Side-chain replacements in a minibinder against a bacterial DUF86 domain-containing protein

The target was a bacterial DUF86 domain-containing protein, with this sequence: MMFLSRLNMSKSPINYIRHIGEEVDFIISAMSGKTFQNLTDDLVLQKAIVRSLEIIGEATKRVDDSFRKKYPLVYWREMAGTRDRLIHDYFDIDYQVVWDIIQNDIPVLKEQVNLILKDEIGK

The starting minibinder had 94 residues: DRERDKLEFQIELLLGRMARSLIERSGSTDPDNPAAQLMKATPRALDRAGDDPLRTYREIFGALERAAEAHPDDPTLRRLRDQAAELIDELARL

All structures and binding effects described here came from computation, and none was measured.

The first design carried Lys6→Tyr in the binder's first helix and was predicted to fall far behind the starting sequence, which remained the incumbent, or best design so far. Lys6 had formed a salt bridge with Asp92 in a target loop and a hydrogen bond to that residue's backbone. With tyrosine, no reliable bound arrangement emerged. A rigid, neutral ring presumably could not stand in for a flexible, positive side chain beside this acidic loop.

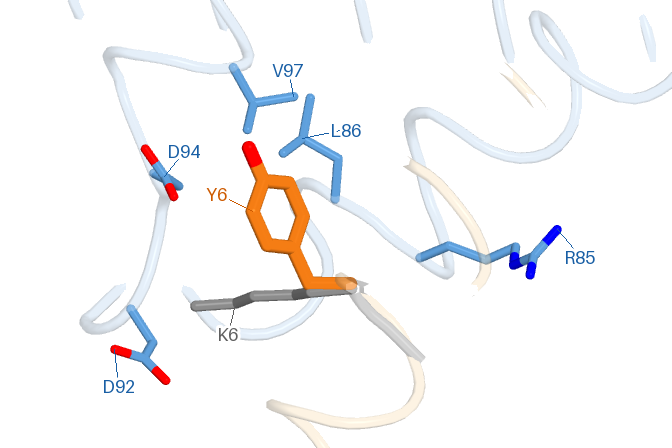
Lys6→Tyr overlaid on the earlier pose near target Arg85, Leu86, Asp92, Asp94 and Val97, with the old side chain gray, the new one orange and target residues blue. Here and below, any dashes link polar atoms that lie close in one sampled model; some don't hold up in repeat predictions, and the text doesn't count them.

Binding was next evaluated for Asp47→Leu, in the second helix, which severely hurt the predicted interaction and was set aside. Asp47 had made a salt bridge with target Arg77, and after the replacement the binder could not be placed with confidence. Leucine resembles aspartate in its branched shape but has no charge, which suggested that the carboxylate was what mattered.

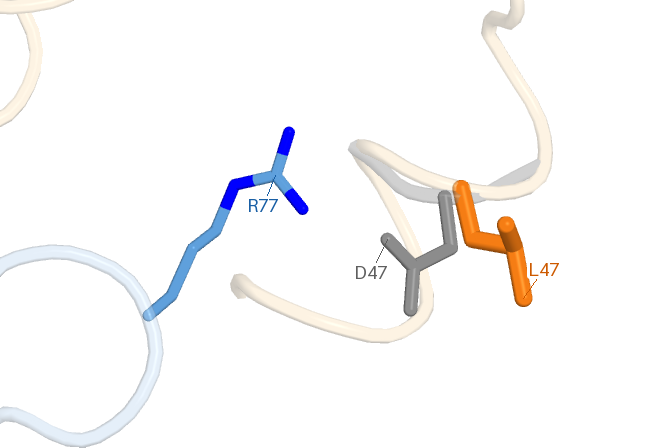
Asp47→Leu superimposed on the earlier pose, beside target Arg77.

Ala36→Val, also in the second helix, was predicted to favor complex formation strongly, and this design became the incumbent. Ala36 had made no consistent contact with the target. Valine just grazed target Leu73, while Thr29, in a binder loop, now packed against the same leucine. The extra methyl groups may have helped the binder settle around this nonpolar side chain, although such modest contacts did not fully explain so large a gain.

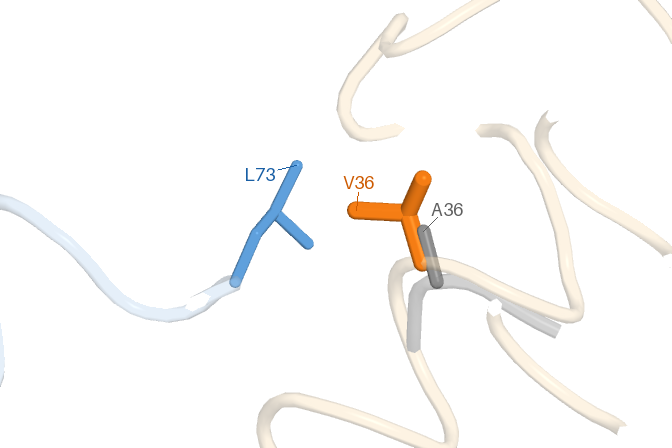
Ala36→Val beside target Leu73.

The model estimated that Glu12→Gln, in the first helix, diminished binding, so glutamate was retained. Glu12 had formed salt bridges with target Arg77 and Arg85, whereas glutamine only brushed those arginines and target Glu78. Binder Val36 packed more fully against target Leu73, without making up the difference. Because glutamine keeps nearly the size and shape of glutamate, the comparison pointed to the value of the negative charge.

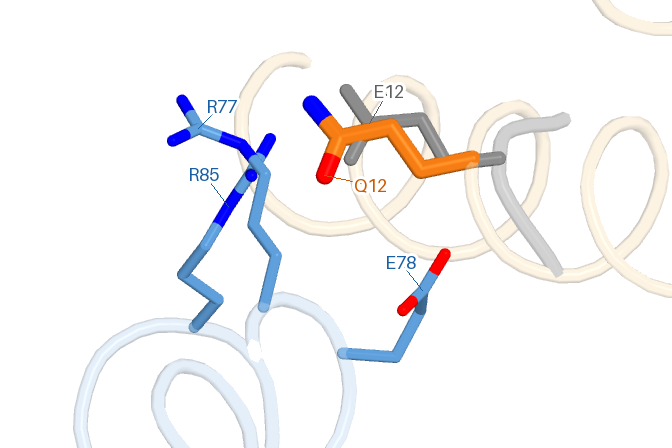
Glu12→Gln with target Arg77, Glu78 and Arg85.

Glu12→Tyr could be called a heavy loser for predicted binding, and the incumbent stood. The pairing with target Arg77 and Arg85 was again removed, and this time no dependable complex was obtained. Tyrosine probably compounded the loss of charge by bringing a bulky ring to a site suited to a smaller group.

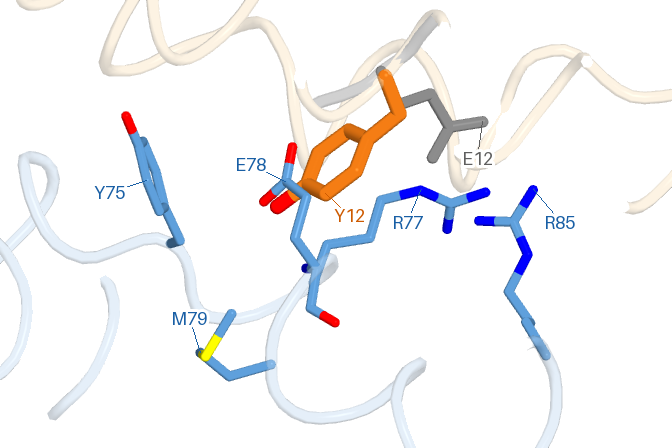
Glu12→Tyr overlaid on the earlier pose, among target Tyr75, Arg77, Glu78, Met79 and Arg85.

If tested, Met39→Ala was expected to come out ahead of the incumbent, and it was carried forward with Val36. Met39, in the second helix, had rested against target Leu73 and Tyr75, while alanine kept only a glancing contact with Leu73. The contacts alone did not explain the improvement. One possibility was that methionine had crowded the target loop, or that immobilizing its flexible side chain had cost more than its packing returned.

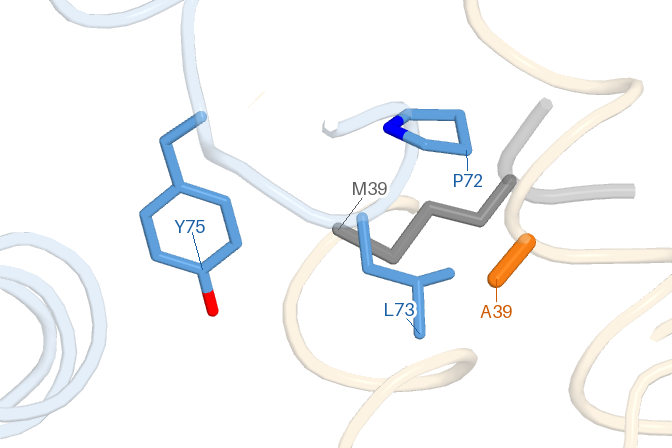
Met39→Ala with target Pro72, Leu73 and Tyr75.

Evaluation of Arg2→Asn, near the start of the first helix, indicated that it hurt computed binding, and arginine stayed. Arg2 had paired with target Asp92 in the incumbent and with target Asp89 in the starting design. Asparagine made only faint contact with either. Being short and neutral, it apparently lacked the reach and charge that let arginine engage this acidic loop.

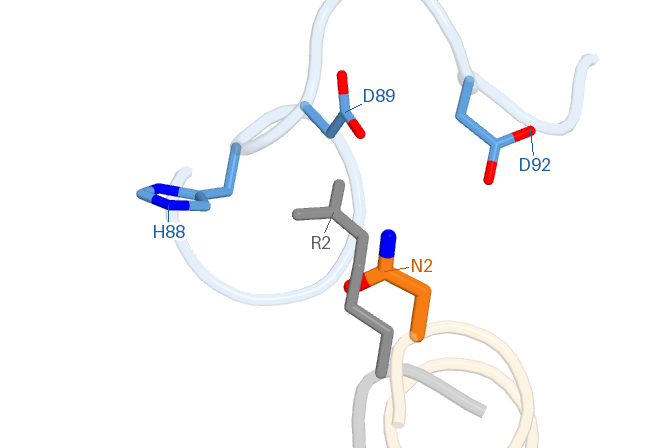
Arg2→Asn near target His88, Asp89 and Asp92.

Glu3→Arg, one position along, likely left complex formation about unaffected according to the prediction, and it was not adopted. Neither side chain held a steady contact with the target. Elsewhere, binder Phe9 lost its packing against target Thr82 at no evident cost. Even a charge reversal seemed tolerable at a position that did not engage the target.

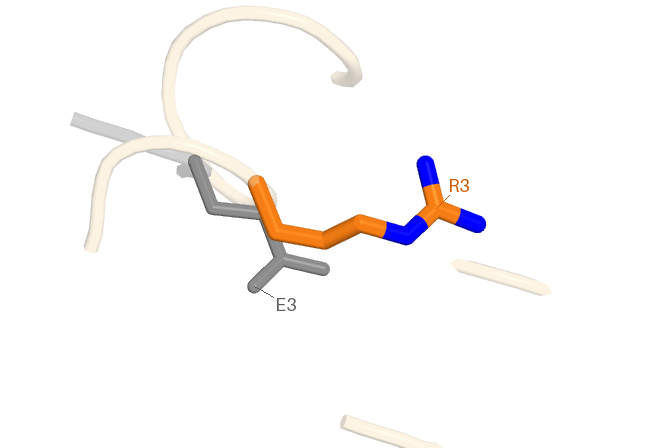
Glu3→Arg, with no target residue near enough to be drawn.

The next design combined Thr29→Gly, Val36→Gly, Lys40→Ala and Leu46→Phe, which the model estimated to diminish binding greatly. None was kept. In the second helix, position 36 lost its light touch on target Leu73 and position 40 its packing against target Pro72, while Phe46 lay against target Arg77 as leucine had. Loop position 29 had no steady contact in either this design or the incumbent. Thinner packing may have been responsible, as may glycine's tendency to loosen a helix, but no single replacement could be blamed.

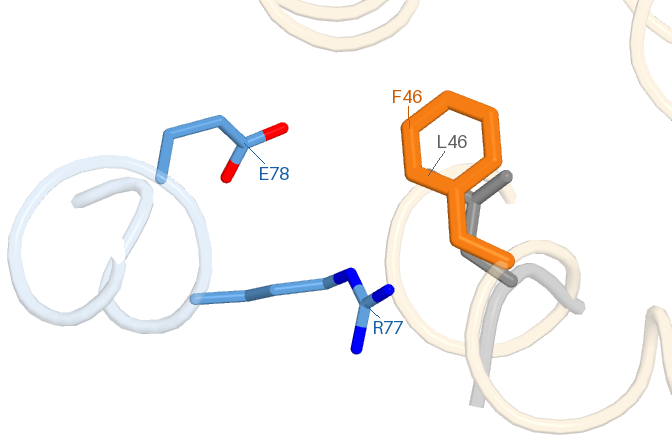
Leu46→Phe beside target Arg77 and Glu78.

Leu13→Glu, in the first helix, was judged a loser for predicted binding by a wide margin and was discarded. Leu13 had packed against target Glu78 and Ile101, and the variant had no trustworthy placement on the target. A carboxylate here would probably be repelled by Glu78 and poorly hydrated beside Ile101. Thus glutamate appeared to suit position 12, which faced arginines, but not the very next position.

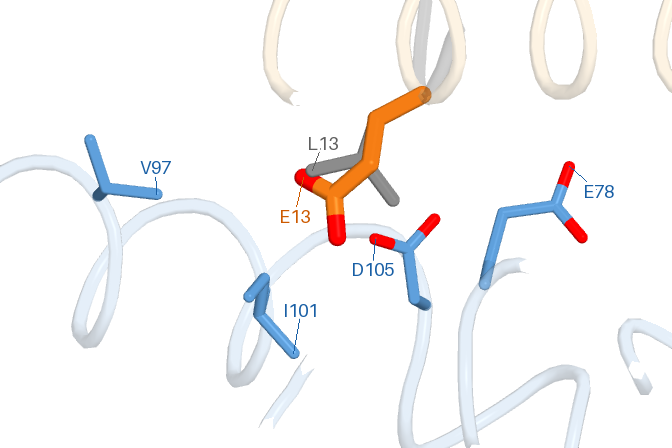
Leu13→Glu superimposed on the earlier pose, with target Glu78, Val97, Ile101 and Asp105.

A design bearing Arg2→Tyr, Phe9→Leu, Glu12→Gln and Arg17→Tyr was expected to finish far behind the incumbent, which was retained. Before these first-helix replacements, Arg2 had paired with target Asp92, Glu12 with target Arg77 and Arg85, and Arg17 with target Asp100 and Asp105, while Phe9 had covered target Gly81, Thr82, Arg85, Leu86 and Ile101. Afterward the binder was modelled on a different surface. Tyr2 lay around target Arg18 and His19, Leu9 near target Tyr16 and Ile55, Gln12 by target Leu4 and Arg62, and Tyr17 against target Glu54 and Tyr90. The move suggested that the replacements together had erased the match to the original site, and the new contacts were no sign of improvement.

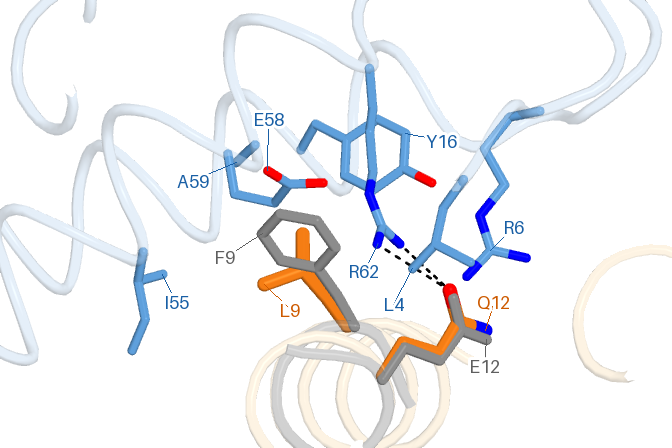
Phe9→Leu and Glu12→Gln, with the old binder overlaid on the new pose, near target Leu4, Tyr16, Ile55, Glu58, Ala59 and Arg62.

Binding was then computed for Phe9→Val alone, which hurt it badly, so phenylalanine remained. Its ring had spanned target Gly81, Thr82, Arg85, Leu86 and Ile101, but valine reached only Arg85. A glycine in a helix, such as target Gly81, leaves a shallow hollow that a broad ring can cover. Valine, though also hydrophobic, was presumably too small to do so.

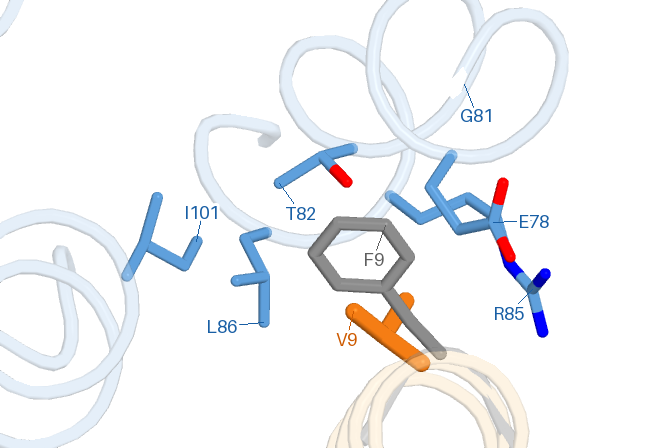
Phe9→Val among target Glu78, Gly81, Thr82, Arg85, Leu86 and Ile101.

Together, Gly16→Ala, Ser21→Ala, Ile23→Val and Lys40→Ile were predicted to favor complex formation, and all four passed into the new incumbent. In the first helix, Gly16 had scarcely reached target Tyr75 and Glu78, whereas alanine packed against them. Position 21 stayed out of contact, and Val23 preserved the packing on target Leu73. In the second helix, Ile40 took over the contact with target Pro72. Alanine may have filled a small gap at position 16, and it generally supports a helix better than glycine or serine, but the individual contributions were not separated.

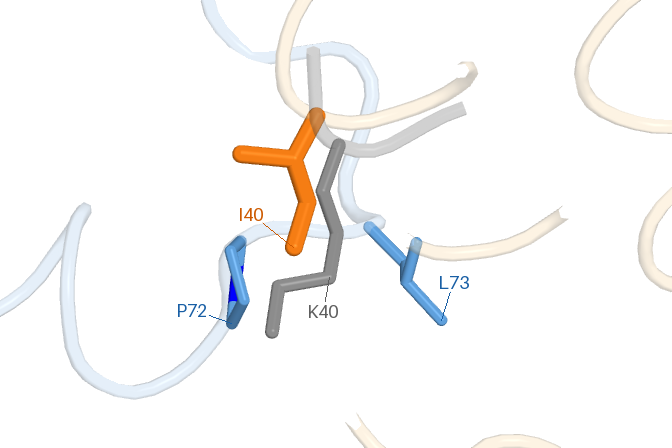
Lys40→Ile beside target Pro72 and Leu73.

For Arg2→Met, Glu12→Val, Leu46→Phe and Asp47→Leu in combination, the model estimated sharply diminished binding, and the incumbent held. Arg2 had lain against target His88 and paired with target Asp89. Binder Glu12, Leu46 and Asp47 had all engaged target Arg77, with Glu12 also reaching target Arg85. The variant gave no convincing bound structure. Exchanging charged groups for nonpolar ones was a plausible cause, since Asp47→Leu alone had already been very damaging.

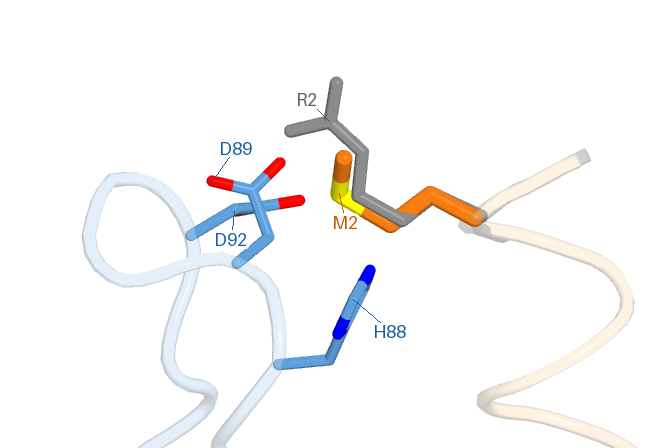
Arg2→Met near target His88, Asp89 and Asp92.

The set of Arg2→Val, Glu12→Asp, Val36→Ala and Leu46→Phe counted as a heavy loser in predicted binding and was dropped. With its placement uncertain, none of the earlier contacts with target His88, Asp89, Arg77, Arg85 and Leu73 could be confirmed. Aspartate kept the charge at position 12 with a shorter reach, but its effect could not be judged alone, because the design also removed the charge at position 2 and undid the favorable Val36. Phe46 likewise appeared only alongside other replacements.

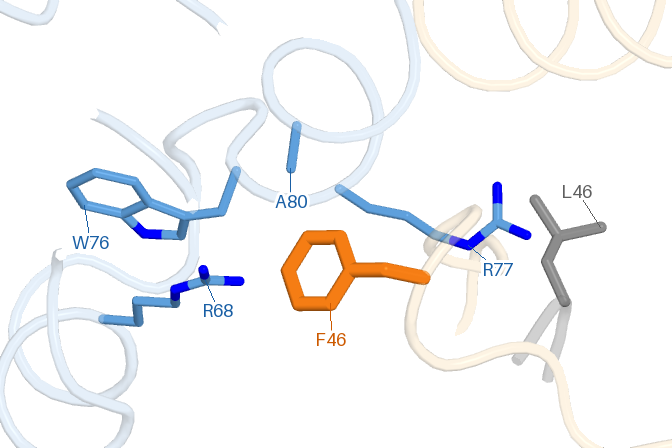
Leu46→Phe overlaid on the earlier pose, with target Arg68, Trp76, Arg77 and Ala80.

If tested, Gln10→Val was expected to come out about level with the incumbent, so glutamine was kept. Both side chains packed from the first helix against target Val97. This contact apparently needed only some nonpolar surface, which either valine or the methylene groups of glutamine could supply.

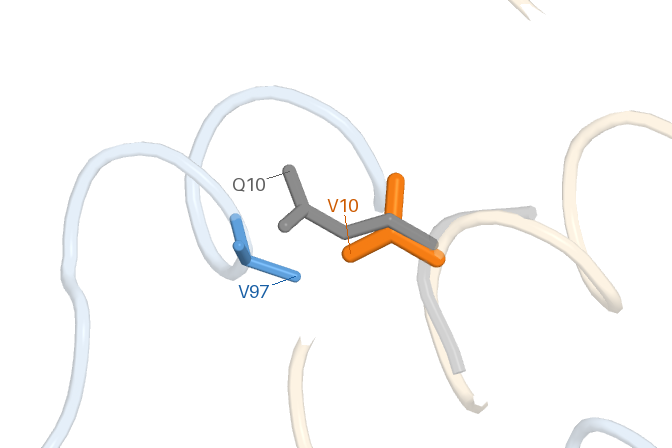
Gln10→Val beside target Val97.

The best design overall carried Gly16→Ala, Ser21→Ala, Ile23→Val, Ala36→Val, Met39→Ala and Lys40→Ile. It had a confidently modelled interface and was predicted to bind far better than the starting design.

Its sequence was: DRERDKLEFQIELLLARMARALVERSGSTDPDNPAVQLAIATPRALDRAGDDPLRTYREIFGALERAAEAHPDDPTLRRLRDQAAELIDELARL

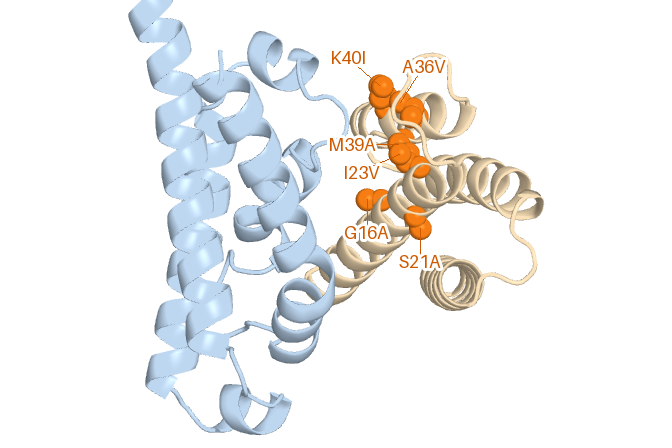
The whole final complex, with the target pale blue, the binder pale orange and side chains that differ from the start shown as orange spheres.

For this target, the predictions favored a hydrophobic center flanked by complementary charges. The center called for a broad ring at binder position 9, over target Gly81 and Leu86, and a nonpolar side chain such as leucine at 13, against target Glu78 and Ile101. Binder Glu12 and Asp47 supplied negative charge to target Arg77, with Glu12 also meeting target Arg85 and binder Pro43 and Leu46 packing on Arg77. Long, positive side chains were preferred at positions 2 and 6, facing the target loop bearing Asp89, Asp92 and Asp94. Binder Arg17 paired with target Asp100 and Asp105, and binder Arg20 met target Tyr75 and Val108, although neither was varied alone.

Around target Pro72, Leu73 and Tyr75, the predictions favored compact nonpolar binder residues: valine at 36, alanine at 39 and, as part of a group, Ala16, Val23 and Ile40. Positions 3 and 10 tolerated the replacements tried. The changes to avoid, by these predictions, were neutralizing the salt bridges, shrinking Phe9, placing a negative charge at position 13 and, less certainly, stripping side chains from the region facing target Pro72 and Leu73.